We start with a nanobody that sits against its target mainly through CDR3, the third binding loop. The target is an FlgD Ig-like domain-containing protein from an unclassified Candidatus Stahlbacteria.

Target sequence: MKKILLFFLLFTFSGCDIVEVETKGIIKNLRFSPSAFDPYRGNTKIRYSLSKSATVTIWIERDEKLVRNIATDIKETQGTHEHSWLGGDNTQHFVSVGTYIGVVVTGDERGEATVEVFHW

Starting nanobody: QVQLVESGGGLVQAGDSLTLSCAASGRTFSRYTMGWFRQHPGKEREFVASIDRSGDSTYYADSVKGRFTISRDDVKNMVYLQMNSLKPEDTAVYYCAADSVQILTRLRMAYRYWGQGTQVTVSS

This is the structural model for those sequences.
């Protein structure tokens, strides 16, 4: 469940919560584009922005198991980044239909986004 | 789900050795990548060492290479950190960490399961 949802509206009374959220959240706008795809016809990209330079690790998982390792301990600059996923696992087979999770981690933060895989 | 409990911390003198243990309970310990992190007073948790599911691959922070050794015993469901040639700068709370995704990374946010920590204090 998203535990961050209403934290934004209440922190104006605290005075420091807005600044604290801005200084701690470096992964922005994490998503797949497209958010659903058929690996036999196209691919997707995991996209996000970094508010400052960070070392990142990125993978695709399902049911807490590794599906595909995208990048491990790579250095990325401030700005927008994207990484392609063709819908394959680490053994070069297209994955089954269903919901997959893309994970981006830094030393201080973990972001997750979902993508749907279908076969026409 | 896995629960992790660290033990073996204490007060030692510089130059001493100490072995930390991490007991894992719950299902399928042998499927987890395991790590050790530490937290100095007033600082963020920092990576110390990690070991993959098979025990064949290990990764160490530069500050502990050659002094610390991570190992695992899947029969006893234990992870160990052998710490040799301890320095006052090694003083920290040491945490055991685990994740079912088999990525050997130094980034703490890749590890979903954590113990409560054990204090190591190294006096001069």
């Amino acid at each position: 469940m998203k535990k961050i949802l209403l934290f934004f509206l209440l922190f104006t009374f605290s005075g420091c919560d807005i600044v604290e959220v801005e200084t701690k959240g470096i992964i922005k706008n994490l998503r797949f584009s497209p958010s659903a795809f058929d690996p036999y016809r196209g691919n997707t990209k995991i996209r996000y922005s970094l508010s400052k330079s960070a070392t990142v690790t990125i993978w695709i998982e399902r049911d807490e198991k590794l599906v595909r390792n995208i990048a491990t301990d790579i250095k990325e600059t401030q700005g927008t980044h994207e990484h392609s996923w063709l819908g394959g696992d680490n053994t070069q087979h297209f994955v089954s239909v269903g919901t997959y999770i893309g994970v981006v981690v830094t030393g201080d933060e973990r972001g997750e986004a979902t993508v749907e895989v279908f076969h026409w | 789900q896995v629960q992790l409990v660290e033990s073996g911390g204490g007060l030692v003198q510089a130059g001493d050795s100490l072995t930390l243990s991490c007991a894992a309970s719950g299902r399928t310990f042998s499927r987890y990548t395991m790590g050790w992190f530490r937290q100095h007073p007033g600082k963020e948790r920092e990576f110390v060492a990690s070991i993959d599911r098979s025990g064949d691959s290990t990764y160490y922070a530069d500050s502990v290479k050659g002094r610390f050794t991570i190992s695992r015993d899947d029969v006893k469901n234990m992870v160990y950190l052998q710490m040799n040639s301890l320095k006052p700068e090694d003083t920290a709370v040491y945490y055991c960490a685990a994740d079912s995704v088999q990525i050997l990374t130094r980034l703490r946010m890749a590890y979903r399961y954590w113990g409560q920590g054990t204090q190591v204090t190294v006096s001069s």

Numbering runs sequentially along each chain, rather than by an antibody scheme. The binder's Val101, Ile103 and Ala110 rest on the target's Trp59, while its Leu107 and Met109 lie against the strand carrying target Val105. Around them, polar binder residues meet the target's Glu61, Glu64, Asp73 and Asp108. Every structure and binding outcome here is computed, not measured. Each variant changes the running best, the best nanobody so far, and is compared with it.

Against the target, the T28S+Q102D+R108K form is predicted to perform better than the start. In CDR3, Lys108 keeps arginine's salt bridge to target Asp108 and hydrogen bond to the Gly107 backbone, though it no longer packs against that glycine. The binder's Ser28 has no lasting contact, and its Asp102 only grazes target Leu66. These contacts don't explain the gain. All three changes carry forward.

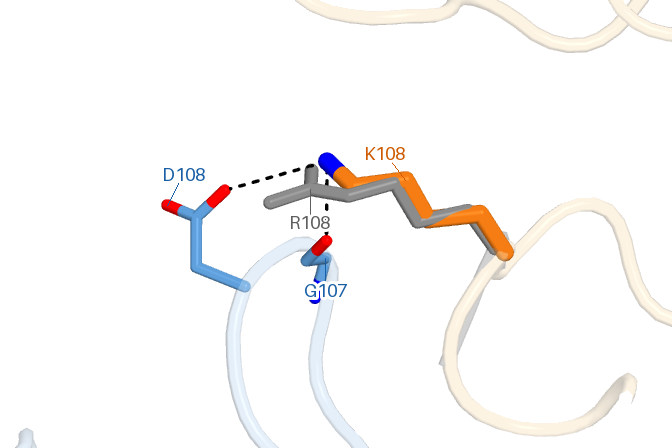
R108K beside target Gly107 and Asp108, with the old side chain gray, the new one orange and target residues blue. The close-ups each come from a single predicted structure, whose polar contacts are dashed; a bond that most other predictions lack is treated as absent in the text.

According to the prediction, the S100K+A110E variant binds far worse than the running best, with no reliable placement. The binder's Ser100 was hydrogen-bonded to the target's Glu64 backbone, and its Ala110 rested on Trp59. A larger, charged glutamate may fit poorly against that ring, though the lysine could also be responsible.

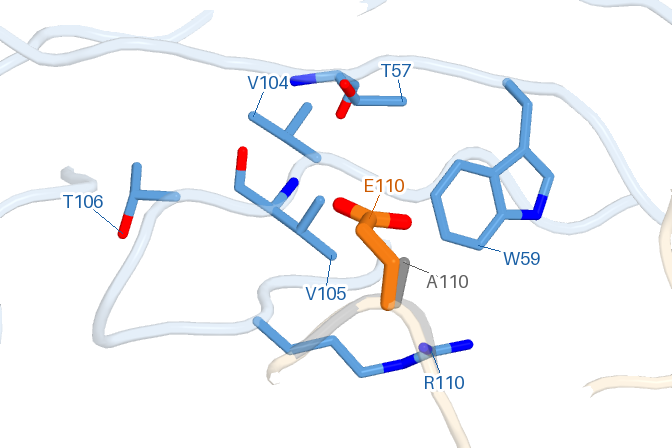
A110E laid onto the earlier design's pose, near target Trp59, Val105 and Arg110.

Predicted affinity after R31L+Y59F is essentially unchanged. Leu31 in CDR1 removes a positive charge near target Lys65 but finds no steady partner. In CDR2, Phe59 brushes target Asp73 just as tyrosine did. Both sites seem peripheral, and neither change is kept.

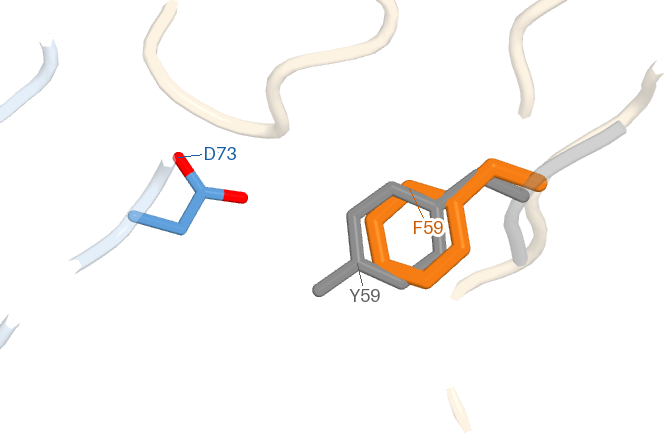
Y59F near target Asp73.

The R31S+L104Y+L107K variant, modelled with the target, is seemingly a much weaker binder, and its position is uncertain. The binder's Arg31 and Leu104 were at the margins, but its Leu107 lay against target Thr55, Val56, Thr57, Val105 and Thr106. Putting a charge on that uncharged patch is a plausible cause.

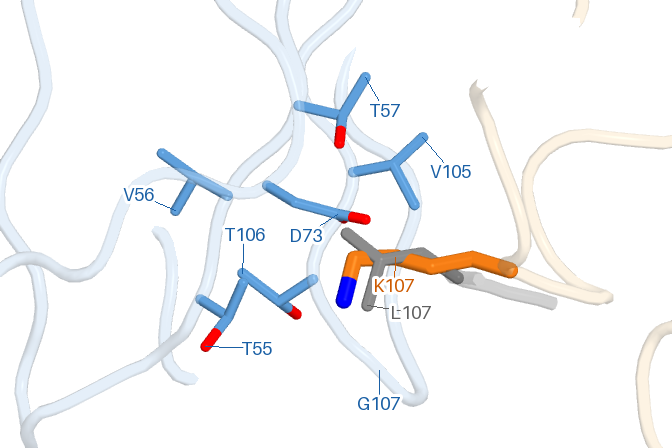
L107K among target Thr55, Thr57, Val105 and Thr106.

S100N+Y113F is a predicted loss for binding. The binder's Asn100 keeps the hydrogen bond to the target's Glu64 backbone and adds packing there. Phe113, lacking tyrosine's hydroxyl, loses its own bond to Glu64, which may be a cost in this setting.

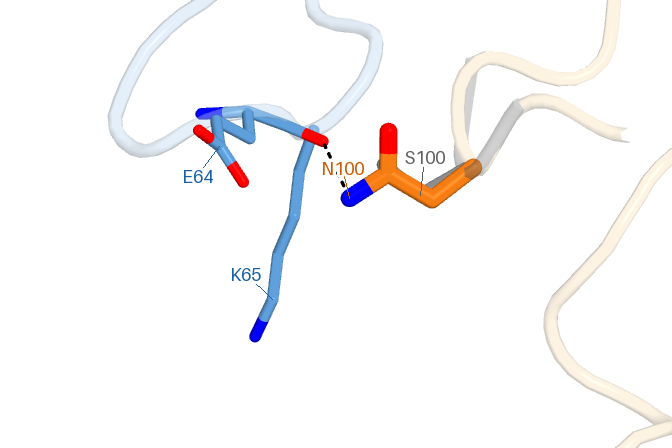
S100N beside target Glu64 and Lys65.

In the model, the T33V+M34V+R106M form performs better than the running best. The binder's Met106 preserves arginine's backbone hydrogen bond and packing with target Asp73, and also reaches Thr55. A flexible, nonpolar chain may suit that threonine's methyl group. Elsewhere, binder Arg112 gains a salt bridge to target Glu64. The CDR1 valines make no steady contact, but could act indirectly. We keep all three.

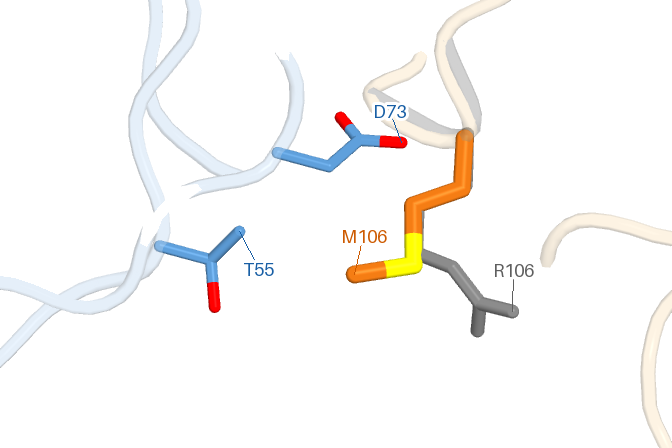
R106M beside target Thr55 and Asp73.

The S100R+L107H variant is predicted to bind worse than the running best. The binder's Arg100 gives up the bond to target Glu64 and lies against Lys65, positive beside positive. Its His107 hydrogen-bonds to the target backbone at Thr55 and Gly107, but loses leucine's packing on Val56 and Thr57. Binder Arg112 also loses its bridge to Glu64. The new bonds apparently don't compensate.

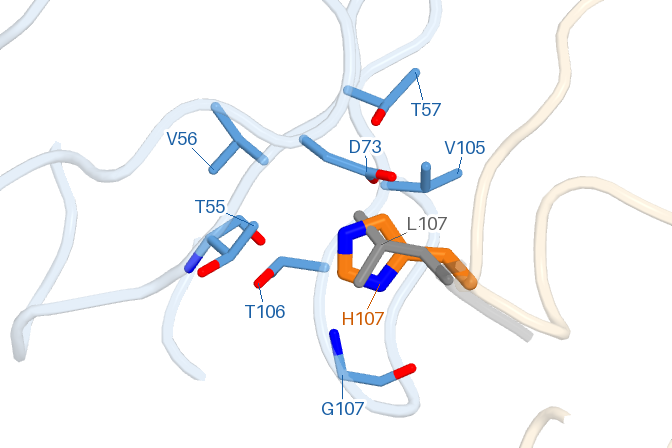
L107H among target Thr55, Val56, Thr57 and Gly107.

Computed affinity after T105S+L107T+A110S is greatly reduced. The binder's Ser105 only skims target Thr57 and Asp73, where threonine bonded to both. Its Thr107 gains a hydrogen bond to Asp73 but leaves the target's Thr55, Val56 and Thr57. Binder Ser110 still meets Trp59, while Met106 stops packing against Asp73. Smaller side chains probably leave this surface underfilled.

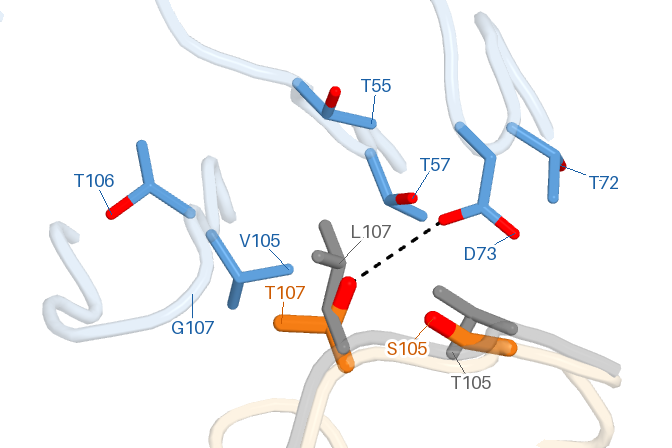
L107T+T105S near target Thr55, Thr57 and Asp73.

Modelled with the target, I103Y+M109S looks like a far weaker binder, without a dependable arrangement. The binder's Ile103 had nestled against target Trp59, Leu66 and Asn69, and its Met109 stretched across Val105 and Asp108 through Arg110. Tyrosine may crowd the first site, and serine is probably too short for the second.

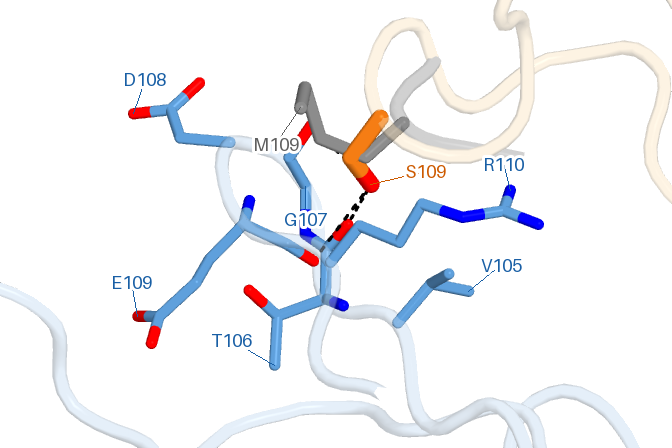
M109S beside target Val105 and the stretch from Asp108 to Arg110.

M106I+A110S+R112E is a large predicted loss, and the complex is unresolved. The changes affect binder Met106, which lay on target Thr55 and Asp73, Ala110 on Trp59, and Arg112, which bridged to Glu61 and Glu64. Reversing that charge would be expected to turn attraction to those glutamates into repulsion.

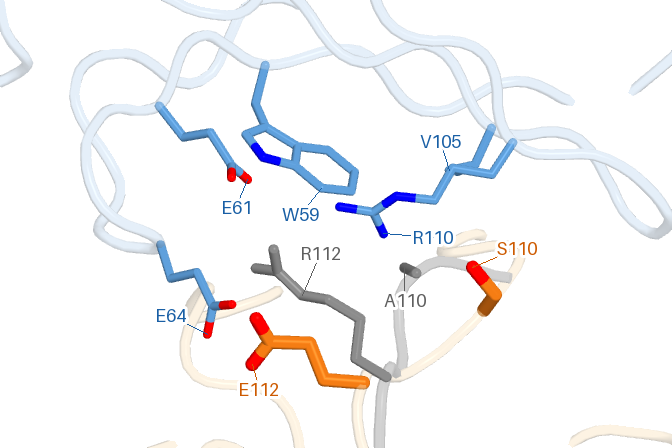
R112E+A110S laid onto the earlier design's pose, near target Trp59, Glu61 and Glu64.

The L107I+R112N+Y113F form is predicted to perform far worse than the running best, with no trustworthy fit. The binder's Asn112 cannot form arginine's salt bridges, and its Phe113 lacks the hydroxyl that met target Glu64. Binder Ile107 stays nonpolar but branches closer to the backbone than leucine. We can't separate these effects.

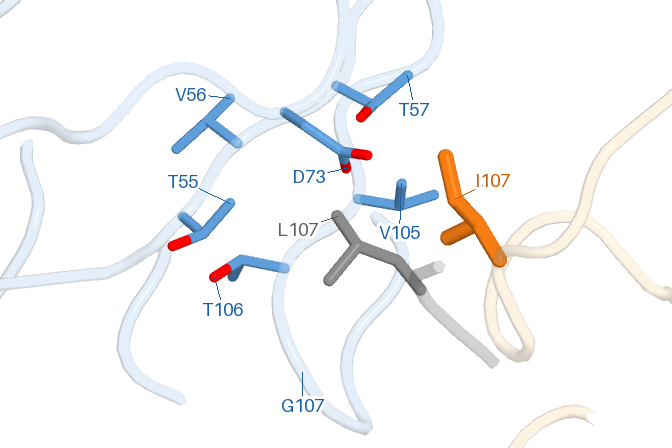
L107I among target Thr55, Thr57, Val105 and Thr106.

According to the prediction, V101F+I103Y binds far worse than the running best and finds no convincing position. The binder's Val101 and Ile103 shared the target's Trp59 and Leu66. That hydrophobic surface may have room for compact branched chains, but not for two added rings.

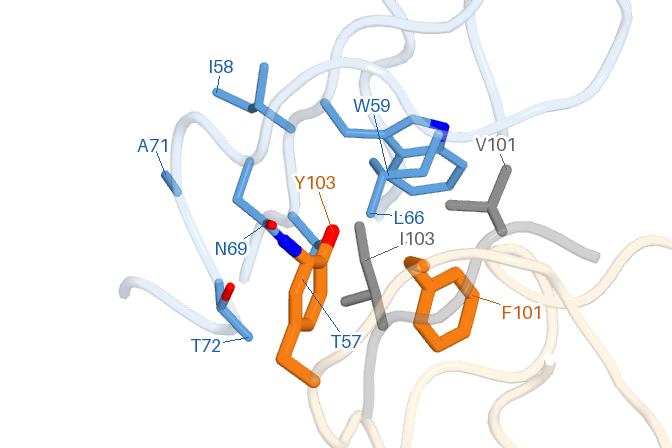
I103Y+V101F near target Trp59, Leu66 and Asn69.

Predicted affinity after R53S+S100Y is improved. The binder's Tyr100 trades serine's hydrogen bond for packing against target Glu64, perhaps because a broad, uncharged ring suits the glutamate's carbon chain. Binder Arg27 gains a salt bridge to Glu64 as Arg112 and Tyr113 let go of it, so their contacts there seem replaceable. Position 53 in CDR2 has no steady contact before or after. Both changes carry forward.

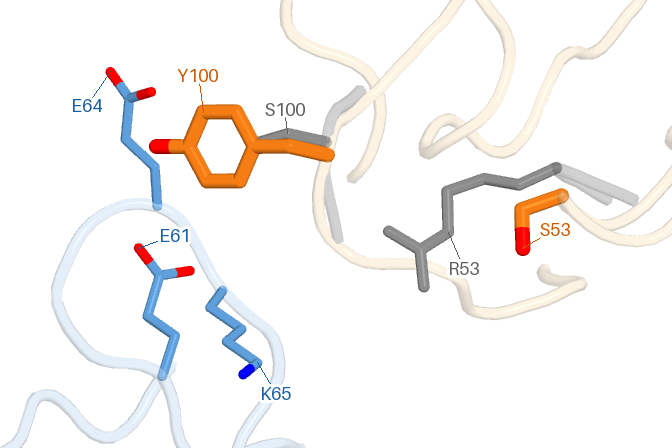
S100Y+R53S, with target Glu61, Glu64 and Lys65.

The modelled T105S+R112S variant is seemingly a much weaker binder, with no settled pose. The binder's Thr105 had bonded to target Thr57 and Asp73, and its Arg112 to Glu61. The serines lack the former's methyl group and the latter's charge, and either could matter.

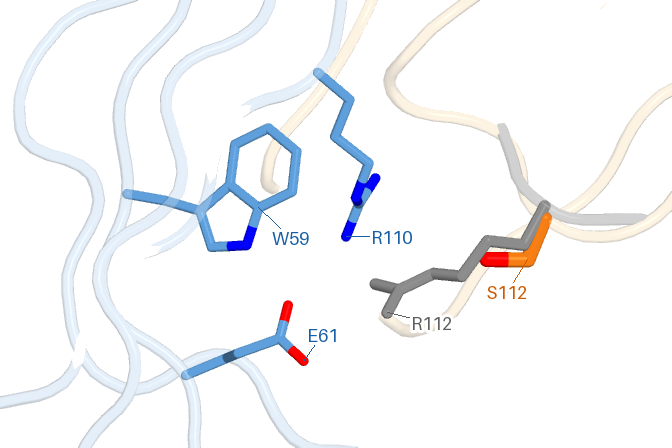
R112S laid onto the earlier design's pose, near target Trp59, Glu61 and Arg110.

M106L+L107H is a large computed loss for binding. The binder's Leu106 holds target Asp73 but no longer reaches Thr55. Its His107 bonds to the Thr55 backbone but leaves Thr57. Binder Tyr59 gains a hydrogen bond to Asp73, while Lys108 loses its bond to Gly107. Poorer packing on the target's threonines is a possible explanation.

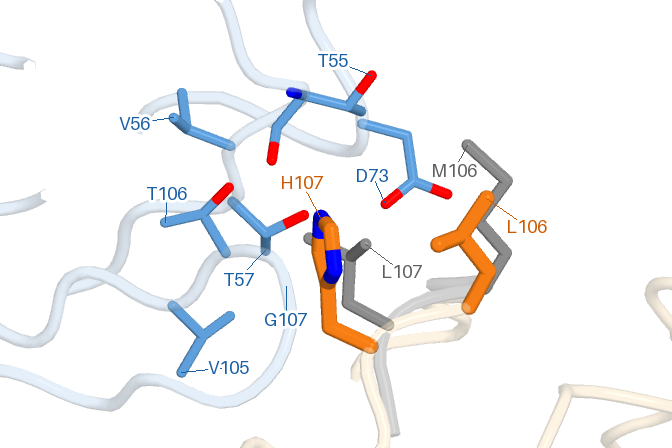
L107H+M106L near target Thr55, Thr57 and Asp73.

In the model, the Y100R+M106P+K108R form performs far worse than the running best. The binder's Arg100 again meets target Lys65. Its Pro106, having no backbone NH, loses the bond to Asp73 and also leaves Thr55. Binder Arg108 keeps lysine's contacts, so the other changes are likelier causes. Binder Arg112 and Tyr113 return to target Glu64 as Arg27 leaves, and Ile103 and Thr105 lose some packing.

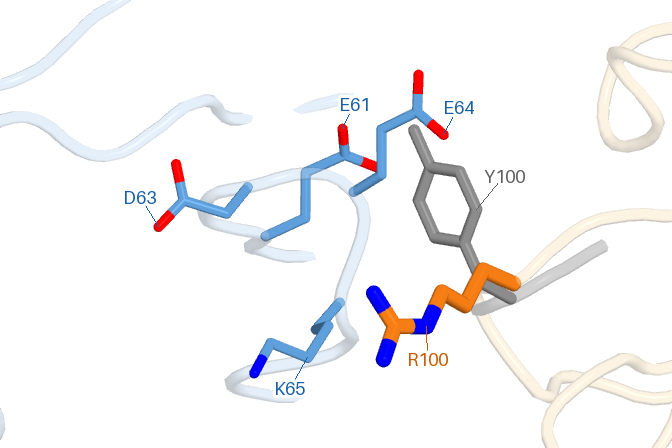
Y100R near target Glu64 and Lys65.

The Y59L+I103T+M109N variant is predicted to bind far worse than the running best. The binder's Leu59 stays marginal. Its Thr103 keeps target Trp59 but loses Leu66, Asn69 and Thr72. Binder Asn109 gains hydrogen bonds to the target backbone at Thr106 and Gly107 but abandons Val105, and Lys108 loses its salt bridge. Polar bonds again seem a poor exchange for nonpolar packing.

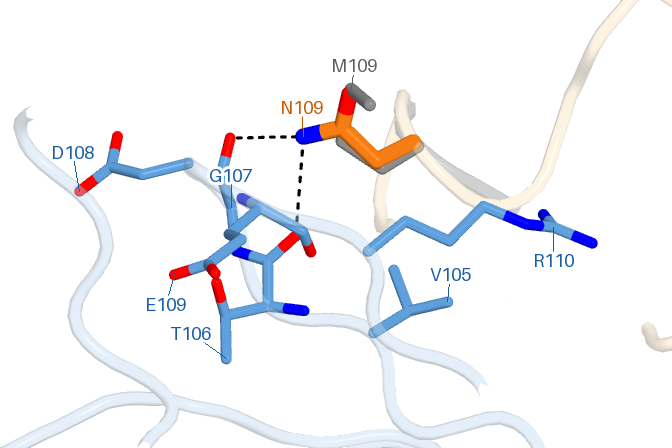
M109N beside target Val105, Thr106 and Gly107.

The best design overall therefore carries T28S+T33V+M34V+R53S+S100Y+Q102D+R106M+R108K. It has a confidently modelled interface and is predicted to bind far better than the start. Because changes always came in groups, none earns the credit alone.

Final nanobody: QVQLVESGGGLVQAGDSLTLSCAASGRSFSRYVVGWFRQHPGKEREFVASIDSSGDSTYYADSVKGRFTISRDDVKNMVYLQMNSLKPEDTAVYYCAADYVDILTMLKMAYRYWGQGTQVTVSS

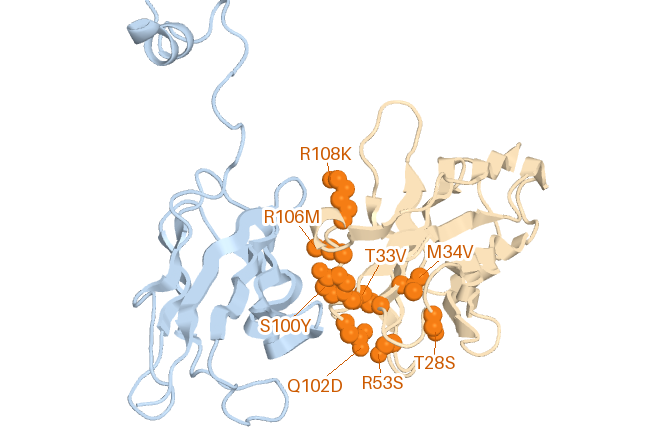
The final complex, with the target pale blue, the binder pale orange and the side chains that differ from the start as orange spheres.

So what does this target want? The predictions favor a closely fitted, nonpolar core in CDR3. That means compact Val101 and Ile103 and a small Ala110 against target Trp59, Leu107 across the patch around target Thr55 and Val105, and long, flexible methionines at binder positions 106 and 109. They also favor binder Thr105 bonding to target Thr57 and Asp73, with the backbone NH at 106 available to Asp73.

Around that core, they favor positive charge at binder positions 108 and 112, facing target Asp108 and Glu61, and an uncharged tyrosine at 100 against Glu64. They argue against positive charge at binder position 100, close to target Lys65, against aromatic bulk at 101 and 103, and against short or polar replacements at 103, 107 and 109, even when these bring new hydrogen bonds.